Researcher: The target is a bacterial acyl carrier protein, with this sequence: MSQSAVYAKLTDVLRDVFDDDELVATPQLTAADVDGWDSLSHIRLVLSVERAFGIKLAAADISGLKNVGEFADLISKRHAA

The starting binder is an antibody Fv: VH: QVQLQESGPGLVKPSETLSLTCTVSGFSSSIYIDHWVRQAPGKGLEWLGVIYSSGTRYYNTPFTSRLTISVDTSKNQFSLKLSSVTAADTAVYYCARYEKGRGQHWGQGTLVTVSS VL: EIVLTQSPDFQSVTPKEKVTITCRASQSVSKYLHWYQQKPDQSPKLLIKHASTLVSGIPSRFSGSGSGTDFTLTINSLEAEDAATYYCQQNLEGLYTFGQGTKLEIK

Here is the predicted structure of the unmutated complex.
Amino acid sequence: MSQSAVYAKLTDVLRDVFDDDELVATPQLTAADVDGWDSLSHIRLVLSVERAFGIKLAAADISGLKNVGEFADLISKRHAA
Amino acid sequence: QVQLQESGPGLVKPSETLSLTCTVSGFSSSIYIDHWVRQAPGKGLEWLGVIYSSGTRYYNTPFTSRLTISVDTSKNQFSLKLSSVTAADTAVYYCARYEKGRGQHWGQGTLVTVSS
Amino acid sequence: EIVLTQSPDFQSVTPKEKVTITCRASQSVSKYLHWYQQKPDQSPKLLIKHASTLVSGIPSRFSGSGSGTDFTLTINSLEAEDAATYYCQQNLEGLYTFGQGTKLEIK
Repeated sequence: MSQSAVYAKLTDVLRDVFDDDELVATPQLTAADVDGWDSLSHIRLVLSVERAFGIKLAAADISGLKNVGEFADLISKRHAA
Repeated sequence: QVQLQESGPGLVKPSETLSLTCTVSGFSSSIYIDHWVRQAPGKGLEWLGVIYSSGTRYYNTPFTSRLTISVDTSKNQFSLKLSSVTAADTAVYYCARYEKGRGQHWGQGTLVTVSS
Repeated sequence: EIVLTQSPDFQSVTPKEKVTITCRASQSVSKYLHWYQQKPDQSPKLLIKHASTLVSGIPSRFSGSGSGTDFTLTINSLEAEDAATYYCQQNLEGLYTFGQGTKLEIK
């Protein structure tokens, strides 16, 4: 799966989770950029990503993510495995 | 009701910096996304860039070396600076703001002419 | 880079006619294709989002369809105030892109 395909699919997931048509997944995007991104919605986001990409993410994978770019990199690693 | 108004010089000399401010009035949230779009006379719309209220910003590729977009949340303003302008930068410049739940709002546009 | 190509560039139309404008994307934009109307000396106005969702306050004579790469804007019974330039716009990949525009004039 190409990097551009990962970001396109992640954009769809972010928009759905946060009900926000204008969100675009970019490497620099953070929780501070997104209305309603709290600890509960973060968990919802992770579960939606797992479902959308057909991957599993452990708690250790989630902790320490700083931005969407790190999330996309993690998705790419798990999808390739 | 949310309103946007572009302001700045209507005439800029070649090689100088084009500078515009968009002032937003009315109700607004603390989280929003601000855009600059331009339209050369008789031409189509061209997206320039975006800035989030957090300061995160993205520029259209042709402009990455010349464009700076800034936001001042305390004044409810955001700005555009485009350096090293030429006649090709003559256009109507629009500002726009997107707020979740309120949709998008556009300014009326301001013509900037690049001429000696 | 995603390129959006509209067709036609220009159309002269009679009131009450059905008008169809197409937008083709150089690669899939899924449902993230939107339509704007711009009347002379005015800012753009969003008509349809997500290919087919009519924005609140927009007359029902406007409709949109398509997904992926091929999209259509339809005005089912053209009114005089619909004379404007119409733009498609995508916001899925590579930030934001506009089509080149389609100008409708009343005959």

Where does it sit?

Modeller: On an acidic stretch of helices and loops from target Ala8 to Asp35. Asp19, Asp20, Asp21 and Glu22 form a charged run, with Arg15 on one side in sequence and the nonpolar Leu23, Val24 and Leu29 on the other. All structures and outcomes here are computed predictions, not measurements. Numbering is sequential along each chain; binder residues carry VH or VL, and the others are the target's.

Researcher: What does the first step, VH Ser54Arg + VL Tyr96Arg, do?

Modeller: Predicted affinity rises, and both replacements are kept. In CDR-L3, VL Arg96 forms a salt bridge with target Glu22, whose backbone the tyrosine hydrogen-bonds. In CDR-H2, VH Arg54 gives up the serine's hydrogen bond to Asp33 and only grazes that residue and Ala32. The salt bridge is a plausible source of the gain, but the two effects cannot be separated.

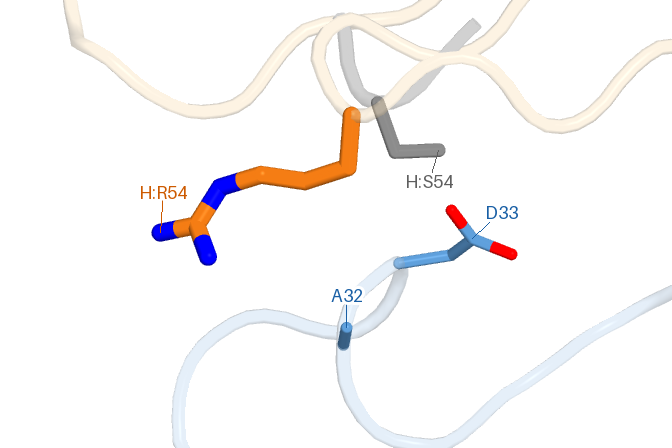
VH Ser54Arg beside target Ala32 and Asp33, with the old side chain gray, the new one orange and target residues blue. Dashes in these pictures mark polar contacts in a single prediction; the text counts only contacts that most of the models share.

Researcher: And VL Gly94Ile on top of that?

Modeller: The predicted effect is strongly positive, making this the best design so far. Glycine at this CDR-L3 position has no lasting contact, whereas isoleucine rests against target Val24 and Thr26, probably covering nonpolar surface that glycine leaves open. Elsewhere, VH Ile33 and VH His35 gain contacts with Glu22, while VH Thr56 lets go of Gln28 and Asp33.

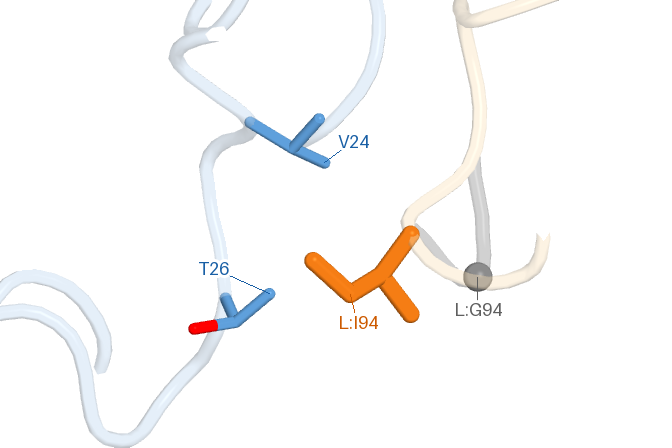
VL Gly94Ile with target Val24 and Thr26.

Researcher: What about VH Ile31His, in CDR-H1?

Modeller: It scores about level with the best design so far and is not kept. Isoleucine lies against target Val34 and Asp35, and histidine retains only Asp35. VH Arg54, which by now reaches Thr30 and Asp33, also loses contacts there. These losses appear to cost little.

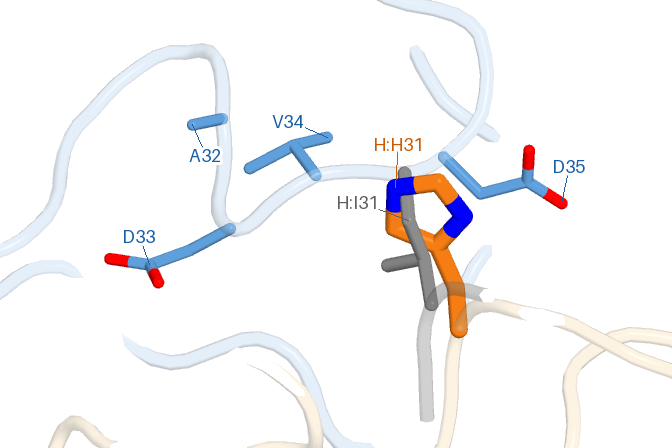
VH Ile31His near target Ala32, Asp33, Val34 and Asp35.

Researcher: How does VL Asn91Asp fare in CDR-L3?

Modeller: It is predicted to be harmless but no help, so asparagine stays. The binder's backbone still hydrogen-bonds to target Arg15, while the side chain exchanges hydrogen bonds with Arg15 and the Asp21 backbone for a salt bridge with Arg15. Gain and loss may cancel.

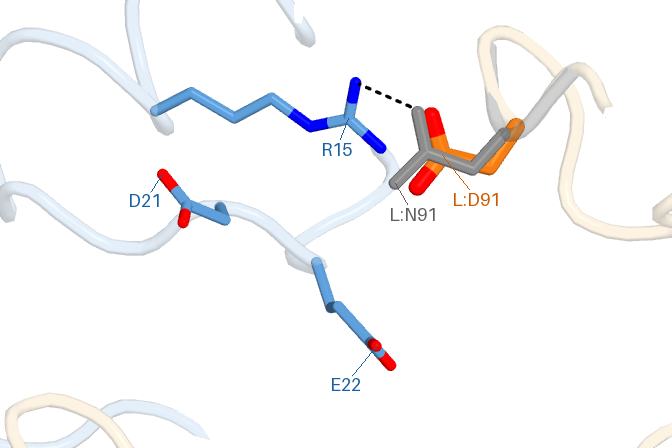
VL Asn91Asp with target Arg15, Asp21 and Glu22.

Researcher: What happens with VL Tyr32Ala + VL Lys49Tyr?

Modeller: Predicted affinity falls steeply, and the pair is dropped. VL Tyr32, in CDR-L1, hydrogen-bonds to target Asp12 and lies against both it and Arg15; alanine hardly reaches Arg15. In the framework, VL Lys49 has a salt bridge with Asp21 that neutral tyrosine cannot make. Either loss could matter, and this step does not distinguish them.

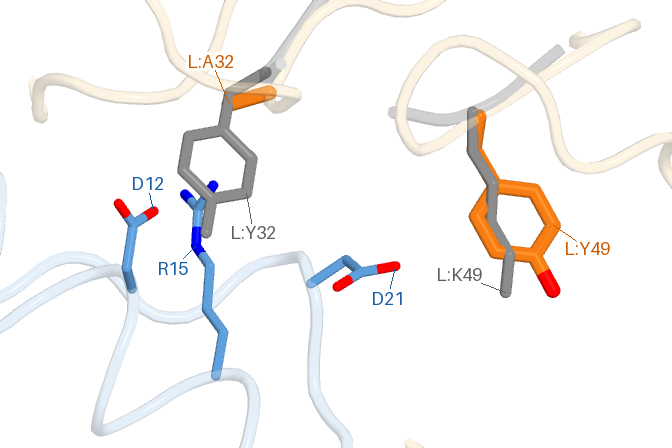
VL Tyr32Ala + VL Lys49Tyr with target Asp12, Arg15 and Asp21.

Researcher: And VH Tyr52Gly, in CDR-H2?

Modeller: It scores far below the best design so far, so tyrosine remains. The ring sits against target Leu29 and Asp33, and glycine holds neither. VH Arg54 gains a salt bridge with Asp35 but leaves Thr30. The missing ring is the likely cause, perhaps along with a more flexible loop.

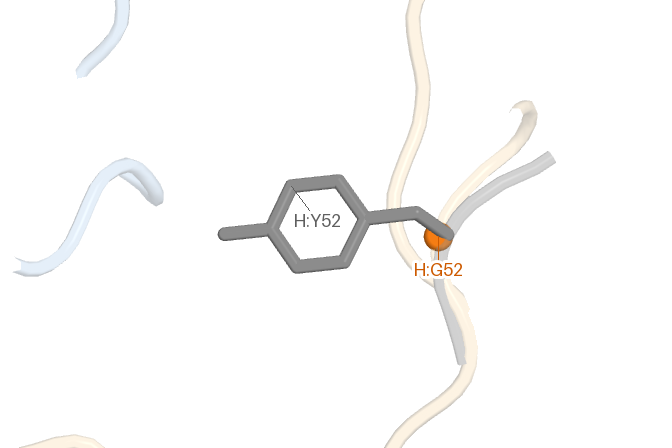
VH Tyr52Gly, with the old binder overlaid on the new pose and no target residue near enough to draw.

Researcher: What does VH Tyr58Thr do in that same loop?

Modeller: Predicted affinity is essentially unchanged, and the replacement is not adopted. Tyrosine hydrogen-bonds to target Thr26 and Gln28, while threonine makes no persistent contact. Those bonds seem dispensable, so a visible contact need not be an important one.

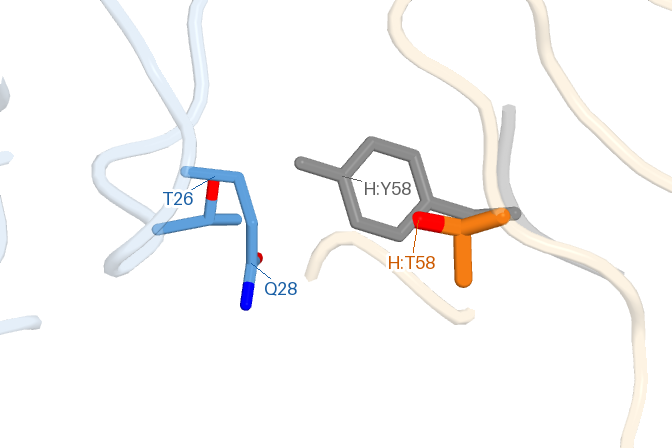
VH Tyr58Thr beside target Thr26 and Gln28.

Researcher: How about VL Tyr32Gly alone?

Modeller: The predicted effect is negative, and it is discarded. The hydrogen bond to target Asp12 disappears, and only a glancing contact with Arg15 survives. With VL Lys49 intact this time, the result suggests that the tyrosine contributes on its own.

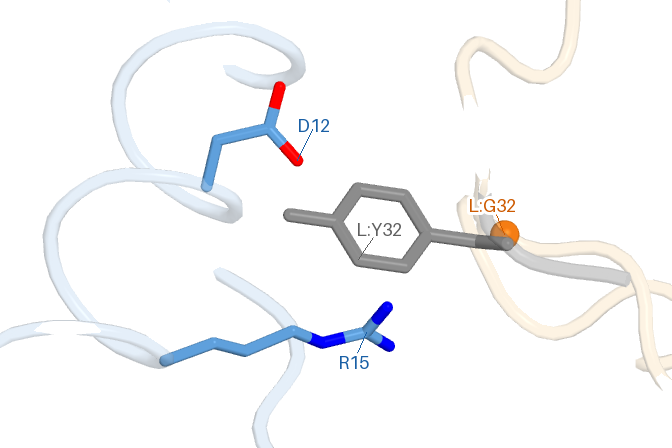
VL Tyr32Gly with target Asp12 and Arg15.

Researcher: What comes of VH Tyr58Arg?

Modeller: It is predicted to be very harmful and is not kept. Arginine loses the contacts with target Thr26 and Gln28, but so does threonine, without penalty. Here VH Tyr52 also comes away from Leu29 and Asp33, so the long, charged side chain may be unsettling a more valuable neighbour.

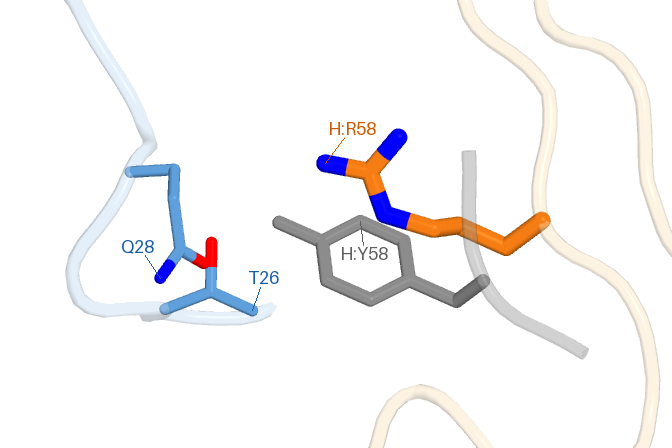
VH Tyr58Arg near target Thr26 and Gln28.

Researcher: And VL Lys49Asn?

Modeller: Predicted affinity falls, so lysine stays. Asparagine is shorter and uncharged, and the salt bridge with target Asp21 is gone. New hydrogen bonds from VL His50 to Asp21 and VH Tyr98 to Asp20 apparently do not make up for it. Even a framework residue can contribute to the modelled interface.

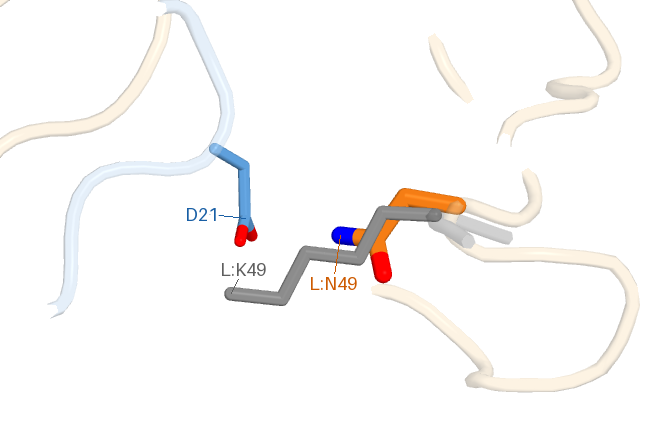
VL Lys49Asn beside target Asp21.

Researcher: What about VH Tyr98Asn + VL Tyr32Trp?

Modeller: The pair scores below the best design so far and is set aside. In CDR-H3, VH Tyr98 spans target Asp20, Asp21 and Glu22, while asparagine reaches only Glu22. VL Trp32 keeps the hydrogen bond to Asp12 and leans on Arg15 and Asp21. Reduced coverage of the acidic run may be responsible, but neither replacement is isolated, and VH His35 and VH Tyr52 lose contacts too.

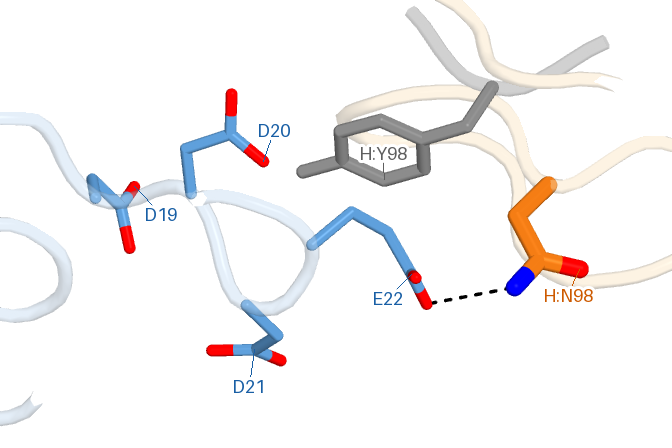
VH Tyr98Asn with target Asp19, Asp20, Asp21 and Glu22.

Researcher: How does VH Ile33Arg fare in CDR-H1?

Modeller: It is predicted to be helpful and joins the best design so far. Isoleucine touches only target Glu22. Arginine forms salt bridges with Asp20 and Glu22, lies along Glu22 and Leu23, and hydrogen-bonds to the Asp33 backbone. Its reach and broad, positively charged tip probably suit these clustered carboxylates.

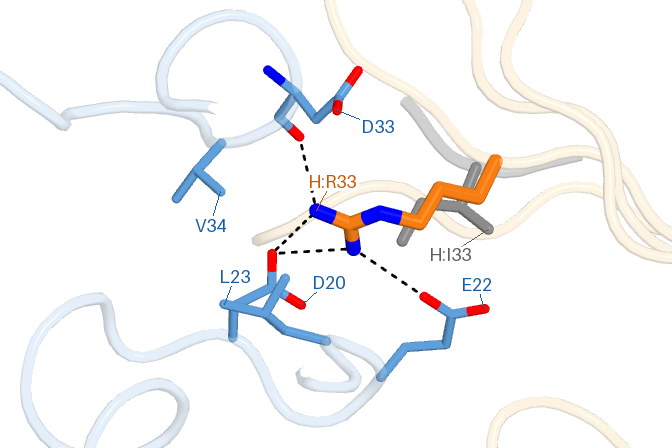
VH Ile33Arg among target Asp20, Glu22, Leu23, Asp33 and Val34.

Researcher: And VL Asn91Gln on that design?

Modeller: The predicted effect is negative, so it is left out. The backbone hydrogen bond to target Arg15 persists, but the bond to the Asp21 backbone goes, and VH Lys100 no longer rests against Asp35. Aspartate loses the same Asp21 bond harmlessly in the earlier design, so that loss alone is a poor explanation. Glutamine's extra length may fit less well.

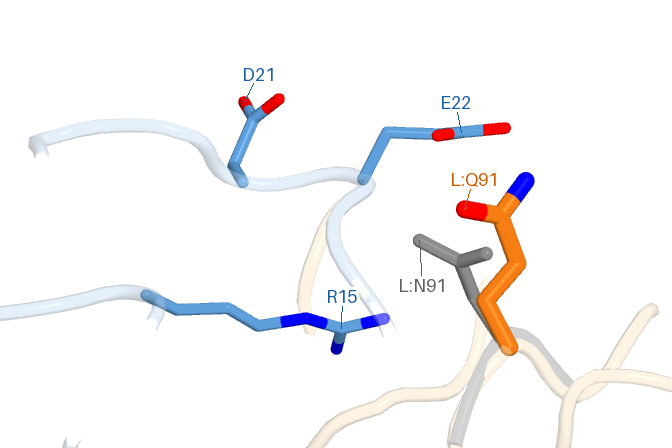
VL Asn91Gln near target Arg15, Asp21 and Glu22.

Researcher: What does VL Ile94Ser do?

Modeller: Predicted affinity falls sharply, and isoleucine is retained. Small, polar serine only brushes target Val24 and Thr26, and VH Arg54 loses its salt bridge with Asp33. Since glycine also scores far below isoleucine, this spot seems to need nonpolar bulk.

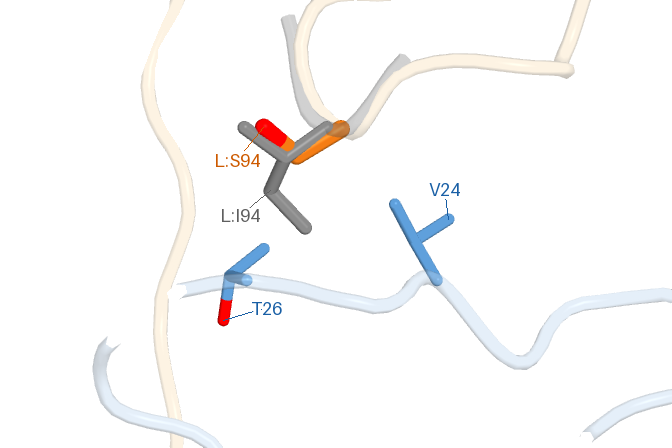
VL Ile94Ser with target Val24 and Thr26.

Researcher: What happens with VL Tyr32Lys?

Modeller: It scores far below the best design so far and is rejected. Lysine turns the hydrogen bond with target Asp12 into a salt bridge, but also puts positive charge beside Arg15. Repulsion and the loss of the ring probably outweigh the new pairing.

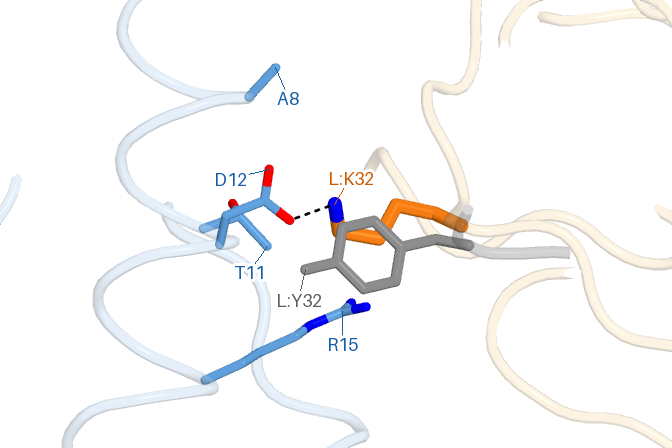
VL Tyr32Lys with target Ala8, Thr11, Asp12 and Arg15.

Researcher: Which design is best overall?

Modeller: The one carrying VH Ile33Arg + VH Ser54Arg + VL Gly94Ile + VL Tyr96Arg. Its predicted affinity is far above the starting design's, and its interface is modelled with confidence. Its sequence is: VH: QVQLQESGPGLVKPSETLSLTCTVSGFSSSIYRDHWVRQAPGKGLEWLGVIYSRGTRYYNTPFTSRLTISVDTSKNQFSLKLSSVTAADTAVYYCARYEKGRGQHWGQGTLVTVSS VL: EIVLTQSPDFQSVTPKEKVTITCRASQSVSKYLHWYQQKPDQSPKLLIKHASTLVSGIPSRFSGSGSGTDFTLTINSLEAEDAATYYCQQNLEILRTFGQGTKLEIK

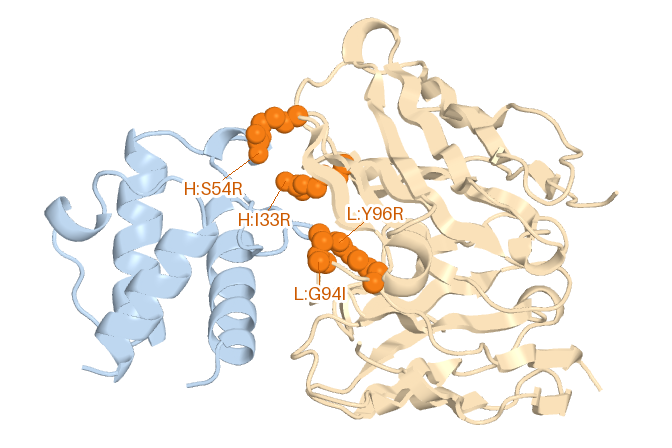
The whole final complex, with the target pale blue, the binder pale orange and side chains that differ from the start as orange spheres.

Researcher: So what does this target want from a binder?

Modeller: The predictions favor a bulky nonpolar side chain at VL 94, against target Val24 and Thr26, and positive charge aimed at the acidic run: VH Arg33 for Asp20 and Glu22, and VL Lys49 for Asp21. VH Arg54 and VL Arg96 are supported only as a pair. They also favor tyrosine at VH 52, over Leu29 and Asp33, and at VL 32, over Asp12 and Arg15, with less certain support for VH Tyr98. VL 91 suits asparagine or aspartate, while VH 31 tolerates histidine and VH 58 threonine.

They disfavor shrinking VL 94, removing the rings at VH 52 or VL 32, neutralizing VL 49 and lengthening VL 91. Acidic as the target is, lysine at VL 32 and arginine at VH 58 are both predicted to be very harmful. Positive charge is favored where it reaches a carboxylate without displacing useful packing.